# Designing a nanobody against a bacterial photolyase

A tyrosine sitting between a lysine and a histidine on a helical face is the most distinctive residue at this site on bacterial deoxyribodipyrimidine photo-lyase, a light-driven DNA repair enzyme. All structures and outcomes here are computed, with predicted complexes assessed at their interface, and none is measured.

Target sequence: MNASPEILNSPANPVYKNIEWRNNTEEFDLWVQGKTGYPIVDAGMRELNETGFMHNRVRMITGSFLVKHLLIDWRWGEKYFRHTLIDGDTSQNVGNWQWVAGTGFDAAPYFRIFNPIRQSEKFDREGFYIRKWVPELASLSSKQIHSPWEINEKSPELTSVRLGEDYPLPIIEHSFARARCLETYKRARSEAT

Starting nanobody: QVQLQESGGGLVQPGGSLRLSCAASGSVSSNNAMGWYRQTPGNQRELVATITTTGFTLYADSLKGRFTISRENAENTVYLQMNSLKPEDTAIYYCKYSDLSGRSLTTSYWGQGTQVTVSS

Backbone model:
Amino acid sequence: MNASPEILNSPANPVYKNIEWRNNTEEFDLWVQGKTGYPIVDAGMRELNETGFMHNRVRMITGSFLVKHLLIDWRWGEKYFRHTLIDGDTSQNVGNWQWVAGTGFDAAPYFRIFNPIRQSEKFDREGFYIRKWVPELASLSSKQIHSPWEINEKSPELTSVRLGEDYPLPIIEHSFARARCLETYKRARSEAT
Amino acid sequence: QVQLQESGGGLVQPGGSLRLSCAASGSVSSNNAMGWYRQTPGNQRELVATITTTGFTLYADSLKGRFTISRENAENTVYLQMNSLKPEDTAIYYCKYSDLSGRSLTTSYWGQGTQVTVSS
């Protein structure tokens, strides 16, 4: 093999070497622990930690969240997945992460930032996956389980789940995270000329 | 419910080495991460290194391989080997424990801190 370690540890599209990653280590720890306050992300990470497996769709959701919502370097996530997944392949894993981060070799000038709530509803409509891996949320209805913090905002209901105690409030609001990510990537492209 | 016992700090000359240790006791989960952060006055704590029970490691980029983290799972103890120490490595080093099992309400614990001083 003639490839150097730098190829495996660098974005394939050099424009994105300039991304200003936040790399907040406390947020990385929460992502690893499955305590981000986004149930689908947390379910995925807890499944990974417990079994060494994670459904491919959920890998995309959790990976996108780390990179785009938290602006944490995709290589941190790739390293964690490669170490923890029992079926991981280094070359395939790096390619998947570059695709998730939008740093791979593709022609598109923009990328999409998945809304974790919508992705959760689409993947886990009835909430079975979340209830299995985030049992503190098991009493919530399928309407509530994908975004539990909205129960308190719109129409507080009696529930056995105490947000901020039994399950964390979301570490970041989606619309804010999306705007921050778009600006960060825009700056990286501008600096590359 | 997790207690951390740190040791191994002290005064060392530039270019020297130190080995920090941190032992966790109490309700230690079978799936956890442990490691060190360091802090200088007026600054935030910064990552030095972490290691999980399965052997995943993460290092601060600025260390460039001068530090090596390892662990003994049977004793819930982690070690930080610090080589080629420089005056800028002078800091308080805090052990951190994080539960990865998802079963504990408390996500992490901090040690009391160990002073490392690098000066001639």
């Amino acid at each position: 093999m003639n490839a150097s370690p730098e190829i495996l540890n660098s974005p394939a599209n050099p424009v994105y070497k300039n991304i200003e990653w936040r790399n907040n280590t406390e947020e990385f720890d929460l992502w690893v622990q499955g305590k981000t306050g986004y149930p689908i992300v947390d379910a995925g990470m807890r499944e990974l930690n417990e079994t060494g497996f994670m459904h491919n769709r959920v890998r995309m959701i959790t990976g996108s969240f780390l990179v785009k919502h938290l602006l944490i370097d995709w290589r941190w996530g790739e390293k964690y997945f490669r170490h923890t997944l029992i079926d991981g392949d280094t070359s395939q894993n790096v390619g998947n992460w570059q695709w998730v981060a939008g740093t791979g070799f593709d022609a598109a000038p923009y990328f999409r930032i998945f809304n974790p709530i919508r992705q959760s509803e689409k993947f886990d409509r009835e909430g079975f996956y979340i209830r299995k891996w985030v049992p503190e949320l098991a009493s919530l209805s399928s309407k509530q389980i994908h975004s539990p913090w909205e129960i308190n905002e719109k129409s507080p209901e009696l529930t056995s789940v105490r947000l901020g105690e039994d399950y964390p409030l979301p570490i970041i609001e989606h619309s804010f995270a999306r705007a921050r990510c778009l600006e960060t990537y825009k700056r990286a492209r501008s600096e590359a000329t | 419910q997790v207690q951390l016992q740190e040791s191994g700090g002290g005064l060392v000359q530039p270019g020297g080495s130190l080995r920090l240790s941190c032992a966790a006791s109490g309700s230690v989960s079978s799936n956890n991460a442990m490691g060190w952060y360091r802090q200088t006055p007026g600054n935030q704590r910064e990552l030095v290194a972490t290691i999980t029970t399965t052997g995943f490691t993460l290092y601060a980029d600025s260390l460039k391989g001068r530090f090596t983290i390892s662990r003994e799972n049977a004793e819930n103890t982690v070690y930080l080997q610090m080589n080629s120490l420089k005056p800028e490595d002078t800091a308080i080093y805090y052990c951190k424990y994080s539960d990865l099992s998802g079963r504990s309400l408390t996500t992490s614990y901090w040690g009391q801190g160990t002073q490392v001083t690098v000066s001639s």

Numbering is sequential along each chain, not by an antibody scheme. That tyrosine is target Tyr80, and the nanobody's CDR2 initially lies against it, while CDR3 reaches the target's Asp29 to Lys35 stretch. Every substitution is in the nanobody, and each variant is compared with the baseline, the best design so far.

## 1. p.Phe56Met and p.Thr107Asn

Phe56 in CDR2 rests against target Lys79, Tyr80 and His83, with a backbone hydrogen bond to His83. Thr107 in CDR3 contacts target Lys35.

Together the substitutions give a large predicted loss and are dropped. No reliable binding pose emerges. Losing the flat ring may matter, but this variant cannot separate the two changes.

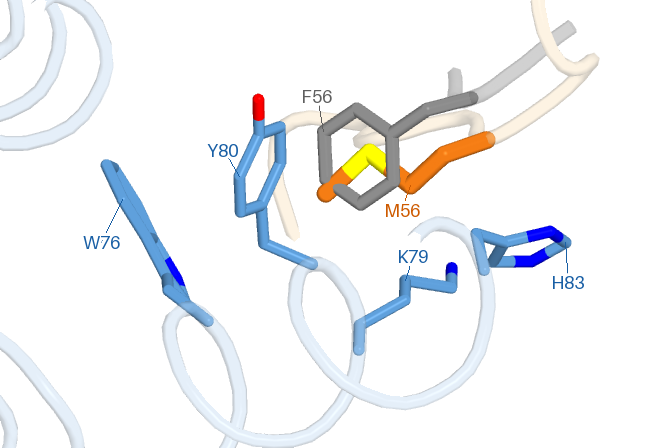
The p.Phe56Met site, with the old side chain gray, the new one orange, and target Trp76, Lys79, Tyr80 and His83 blue. Here and below, any dashes link polar atoms that lie close in one sampled model; the text counts only contacts that most of the models share.

## 2. p.Phe56Gly

Here Phe56 alone changes, giving up the whole side chain that meets target Lys79, Tyr80 and His83.

This is predicted to impair binding severely, so the baseline stands. The nanobody cannot be placed with confidence, which suggests that the ring anchors CDR2.

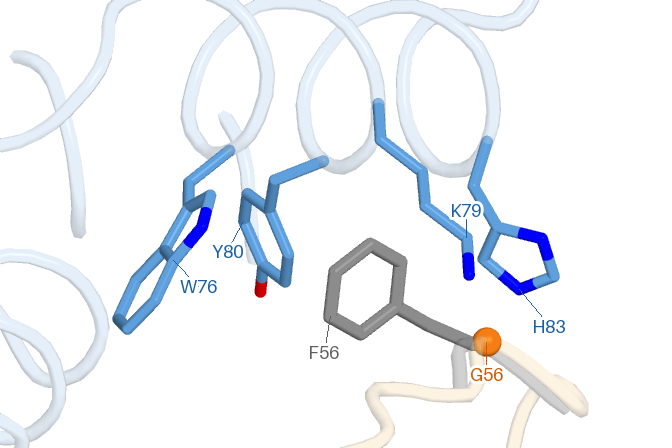
The p.Phe56Gly variant laid onto the earlier pose, beside target Trp76, Lys79, Tyr80 and His83.

## 3. p.Leu100Ile

Leu100 in CDR3 touches target Val32 and Gln33. Isoleucine has the same size but branches nearer the backbone.

The substitution is expected to enhance affinity and enters the baseline. Ile100 sits against target Val32 and Asn49. Nanobody Leu105 gains contacts with target Glu165, Tyr167 and Pro168, although Arg103 loses its salt bridge to target Glu50. The altered branching probably lets the loop settle differently.

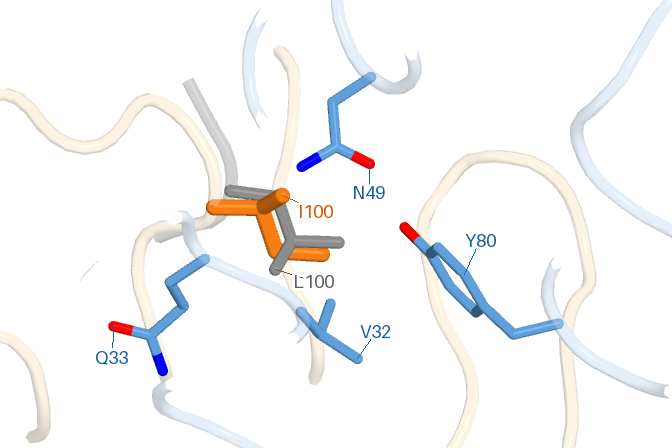
The p.Leu100Ile site with target Val32, Gln33, Asn49 and Tyr80.

## 4. p.Thr54Asn and p.Arg103Asp

Thr54 in CDR2 hydrogen-bonds to target His83, while Arg103 in CDR3 now only grazes target Lys35.

A large predicted loss follows, and neither change is kept. With no dependable pose, the cause could be disturbed hydrogen bonding, the charge reversal, or both.

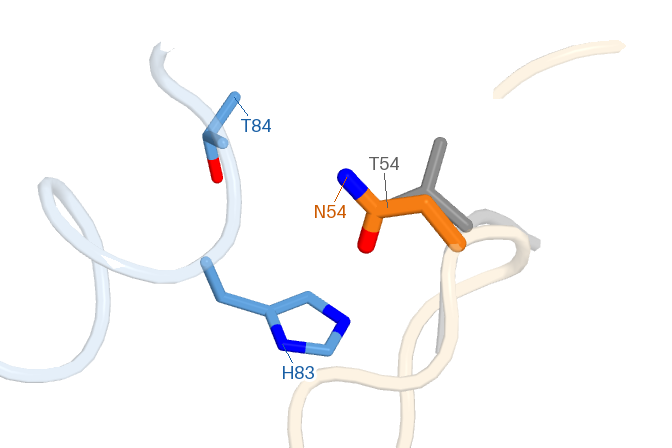
The p.Thr54Asn site with target His83 and Thr84.

## 5. p.Arg103Asp

This variant isolates the charge reversal at Arg103, which has just that marginal contact with target Lys35.

It is expected to reduce affinity sharply, so arginine stays. Again there is no trustworthy pose, and the old contact does not explain why. Aspartate may be repelled by acidic target residues such as Glu50 and Glu165. The effect of p.Thr54Asn alone remains unknown.

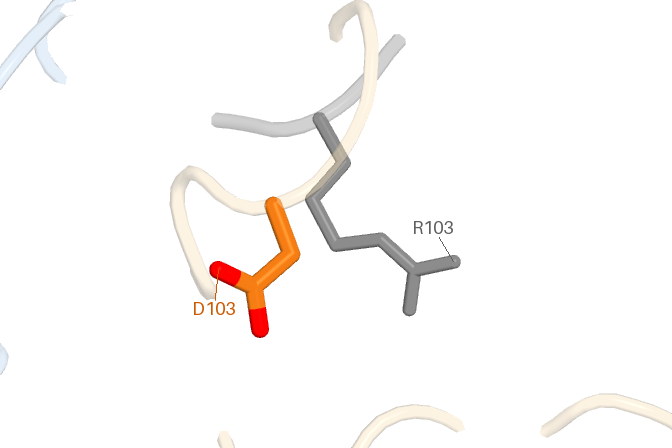
The p.Arg103Asp variant laid onto the earlier pose, with no target residue close enough to draw.

## 6. p.Phe56Tyr

In the current baseline, Phe56 nestles among target Phe28, Lys79, Tyr80 and His83. Tyrosine adds a hydroxyl to the ring's tip.

The result is a large predicted loss, with no convincing pose, and Phe56 is retained. The hydroxyl may lack room or a hydrogen-bond partner. Alongside the glycine and methionine variants, this suggests a snug site suited to a plain aromatic ring.

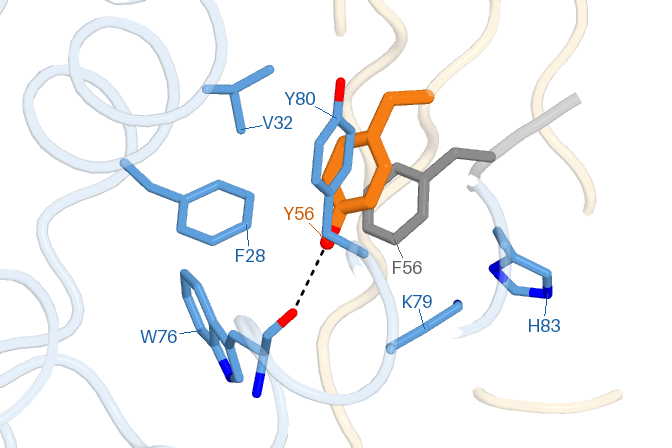
The p.Phe56Tyr site with target Phe28, Val32, Trp76, Lys79, Tyr80 and His83.

## 7. p.Ser98Leu

Ser98 in CDR3 hardly reaches target Gln33. Leucine is larger and nonpolar.

This substitution is predicted to improve binding greatly and is carried forward. Leu98 lies against target Asp29 and Gln33, probably filling space beside their side-chain carbons. Nanobody Asp99 gains a backbone hydrogen bond to target Gln33, and Arg103 regains its bridge to target Glu50. These gains apparently outweigh losing the backbone hydrogen bonds from Thr54 and Phe56 to target His83, and a bridge from Lys96 to target Glu26.

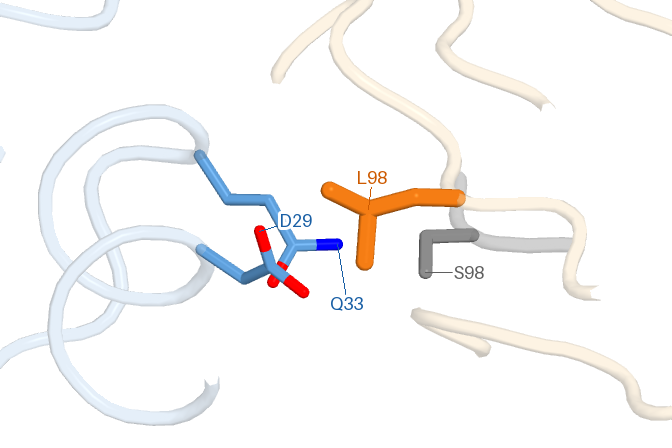
The p.Ser98Leu site with target Asp29 and Gln33.

## 8. p.Ser30Arg

Ser30 in CDR1 makes no lasting contact with the target. Arginine brings length and positive charge.

Predicted binding is essentially unchanged, and the baseline stays. Arg30 finds no consistent partner either, presumably because it lies outside the interface.

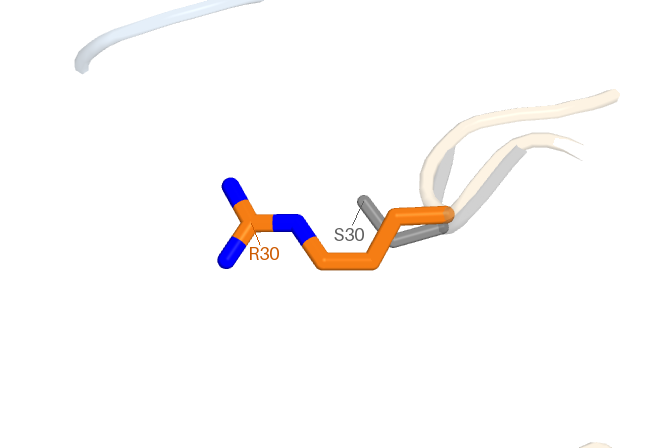
The p.Ser30Arg site, with no target residue close enough to draw.

## 9. p.Ile100Phe and p.Ser104Gln

Both positions are in CDR3, where Ile100 contacts target Val32 and Asn49, and Ser104 brushes target Lys35.

The pair is expected to reduce affinity greatly and is discarded. The complex cannot be modelled reliably. A rigid ring may fit poorly where isoleucine sits, though the glutamine could also be responsible.

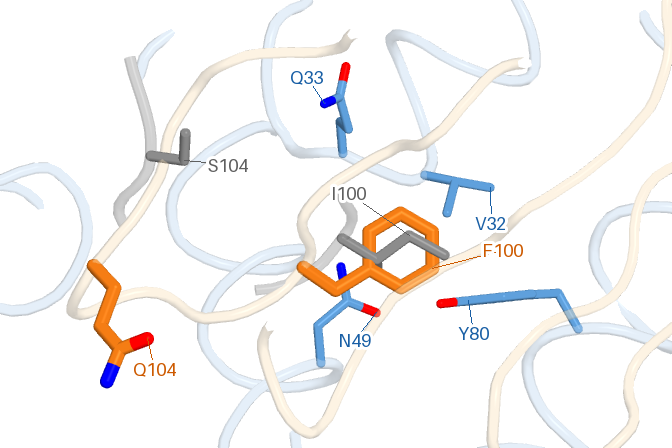
The p.Ile100Phe and p.Ser104Gln substitutions with target Val32, Gln33, Asn49 and Tyr80.

## 10. p.Thr57Glu

Thr57 in CDR2 hydrogen-bonds to target Lys79 through both backbone and side chain. Glutamate puts a negative charge near that lysine.

The prediction is about level, so threonine remains. Glu57 keeps only the backbone bond and forms no salt bridge, a reminder that nearby opposite charges need not pair.

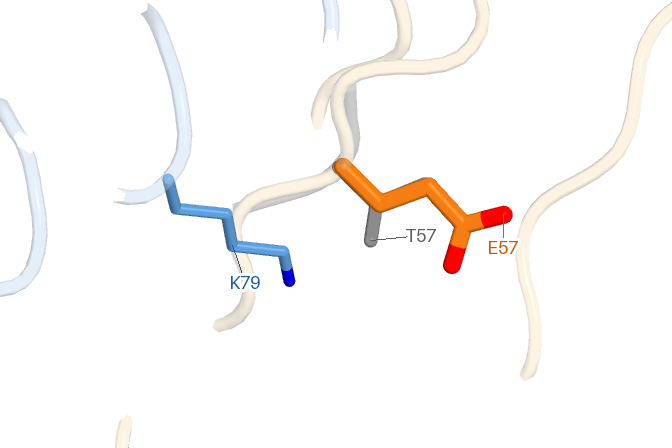
The p.Thr57Glu site with target Lys79.

## 11. p.Gly55Val and p.Thr107Asn

Gly55 in CDR2 lightly touches target His83, and Thr107 leans on target Lys35.

This variant is predicted to impair binding and is not kept. Val55 still only skims His83, while Asn107 loses most of the Lys35 contact. Either that lost packing or strain from replacing a flexible glycine could explain it.

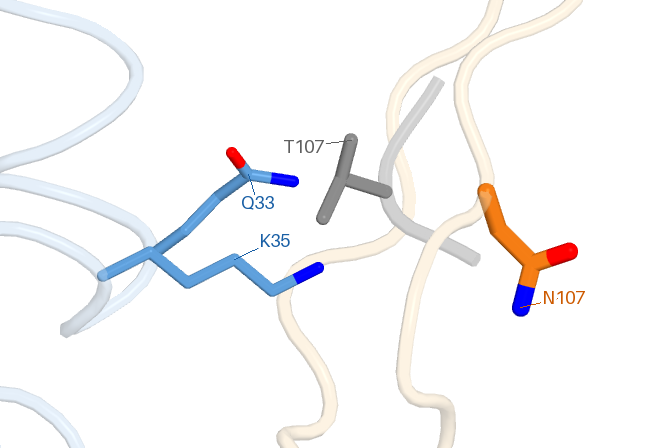
The p.Thr107Asn site with target Gln33 and Lys35.

## 12. p.Leu98Gln

Leu98 rests on target Asp29 and Gln33. Glutamine offers similar bulk with a polar end.

The predicted loss is large, and leucine stays. Gln98 scarcely meets either residue. Nanobody Leu105 picks up target Asp166, but Lys96, Asp99 and Ile100 lose their respective contacts with target Asp29, Gln33 and Val32. Since serine also fares much worse than leucine, nonpolar packing here probably seats the surrounding loop.

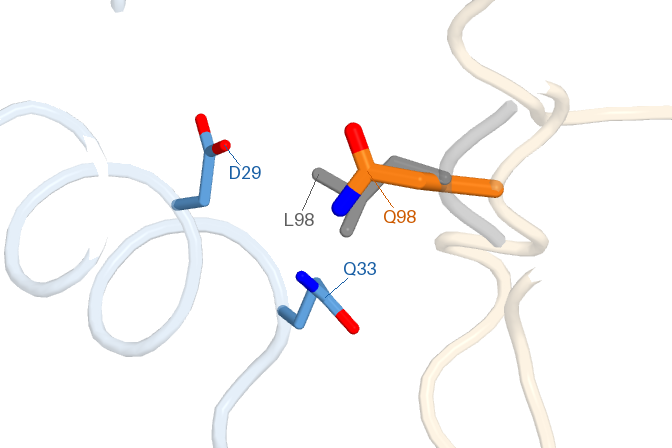
The p.Leu98Gln site with target Asp29 and Gln33.

## 13. p.Ala33Lys and p.Gly102Ser

Neither Ala33 in CDR1 nor Gly102 in CDR3 has a stable partner on the target.

The pair yields a predicted gain, and both join the baseline. Nanobody Lys33 takes over from Lys96 in the salt bridge to target Asp29, and Ser102 makes a backbone hydrogen bond to target Lys35. Arg103 trades its bridge to target Glu50 for packing against target Pro135, Leu105 contacts target Glu165 and Pro168, and Thr107 stops resting on Lys35. Either substitution could drive the gain, since neither is tested alone.

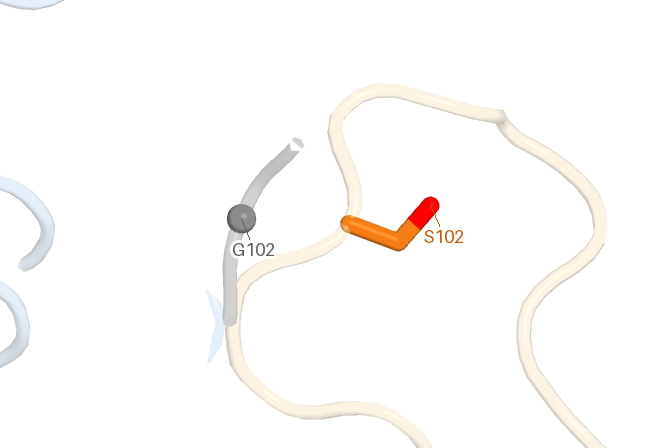
The p.Gly102Ser site, with the old nanobody laid onto the new pose and no target residue close enough to draw.

## 14. p.Thr57Ile

Thr57 now holds target Lys79 through a backbone hydrogen bond alone. Isoleucine keeps the branching but lacks the hydroxyl.

No appreciable change in affinity is expected, and the baseline is retained. The backbone bond survives, as it does with glutamate, so the side chain seems to matter little.

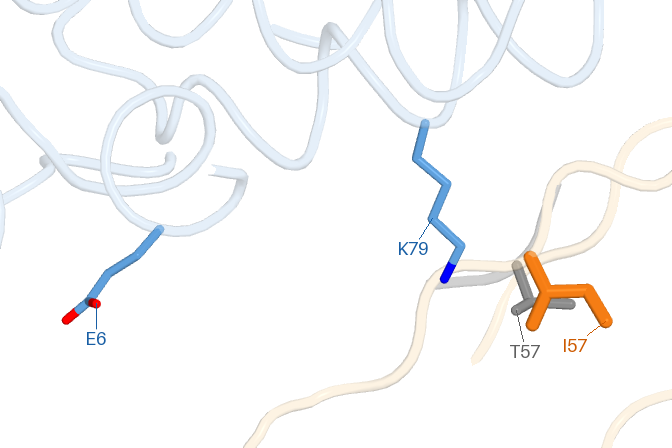
The p.Thr57Ile site with target Glu6 and Lys79.

## 15. p.Ile100Trp and p.Ser104Tyr

Ile100 sits against target Val32 and Asn49, while Ser104 now makes a backbone hydrogen bond to target Lys35.

The two aromatics are predicted to impair binding substantially and are rejected. The pose shifts, with Trp100 meeting target Asp29, Val32 and Gln33, and Tyr104 keeping the backbone bond. Framework Tyr37 and Leu47 gain contacts with target Thr25, and Thr54 with target His83, but Leu98 and Thr107 lose theirs with target Gln33. Tryptophan may crowd Leu98, although a role for the tyrosine cannot be excluded.

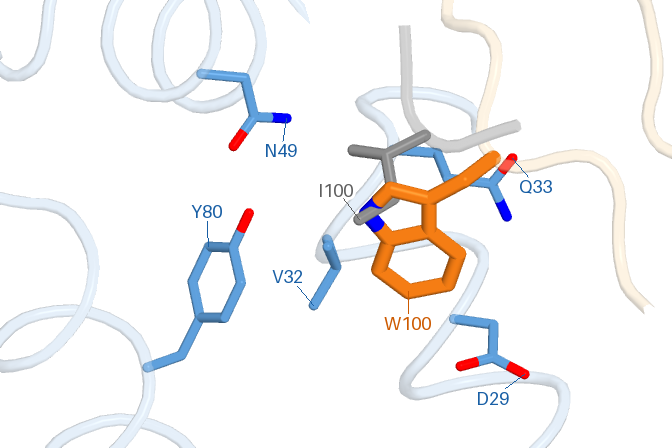
The p.Ile100Trp site with target Asp29, Val32, Gln33, Asn49 and Tyr80.

## What this target wants from a binder

The best design is variant 13, carrying p.Ala33Lys, p.Ser98Leu, p.Leu100Ile and p.Gly102Ser. It shows a large predicted gain over the start, with a confidently modelled interface.

Final nanobody: QVQLQESGGGLVQPGGSLRLSCAASGSVSSNNKMGWYRQTPGNQRELVATITTTGFTLYADSLKGRFTISRENAENTVYLQMNSLKPEDTAIYYCKYLDISSRSLTTSYWGQGTQVTVSS

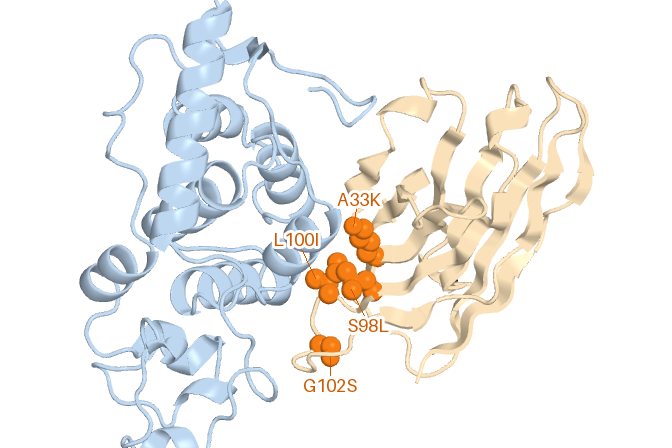
The final complex, with the target pale blue, the nanobody pale orange, and side chains that differ from the start as orange spheres.

The predictions favor well-fitted nonpolar side chains at the core: Phe56 against target Phe28, Lys79, Tyr80 and His83, Leu98 against target Asp29 and Gln33, and Ile100 against target Val32 and Asn49. Leu58 on target Trp76 and Leu105 near target Pro168 extend the packing, though neither is varied.

Around that core, they favor Lys33 and Ser102 as a pair, bonding to target Asp29 and Lys35 respectively, and arginine over aspartate at nanobody position 103. Positions 30 and 57 tolerate the substitutions tried, without benefit.

They disfavor removing or hydroxylating the Phe56 ring, and polar residues at 98. Aromatics at 100 with larger residues at 104, and Val55 with Asn107, also look best avoided, though that evidence comes only from paired substitutions.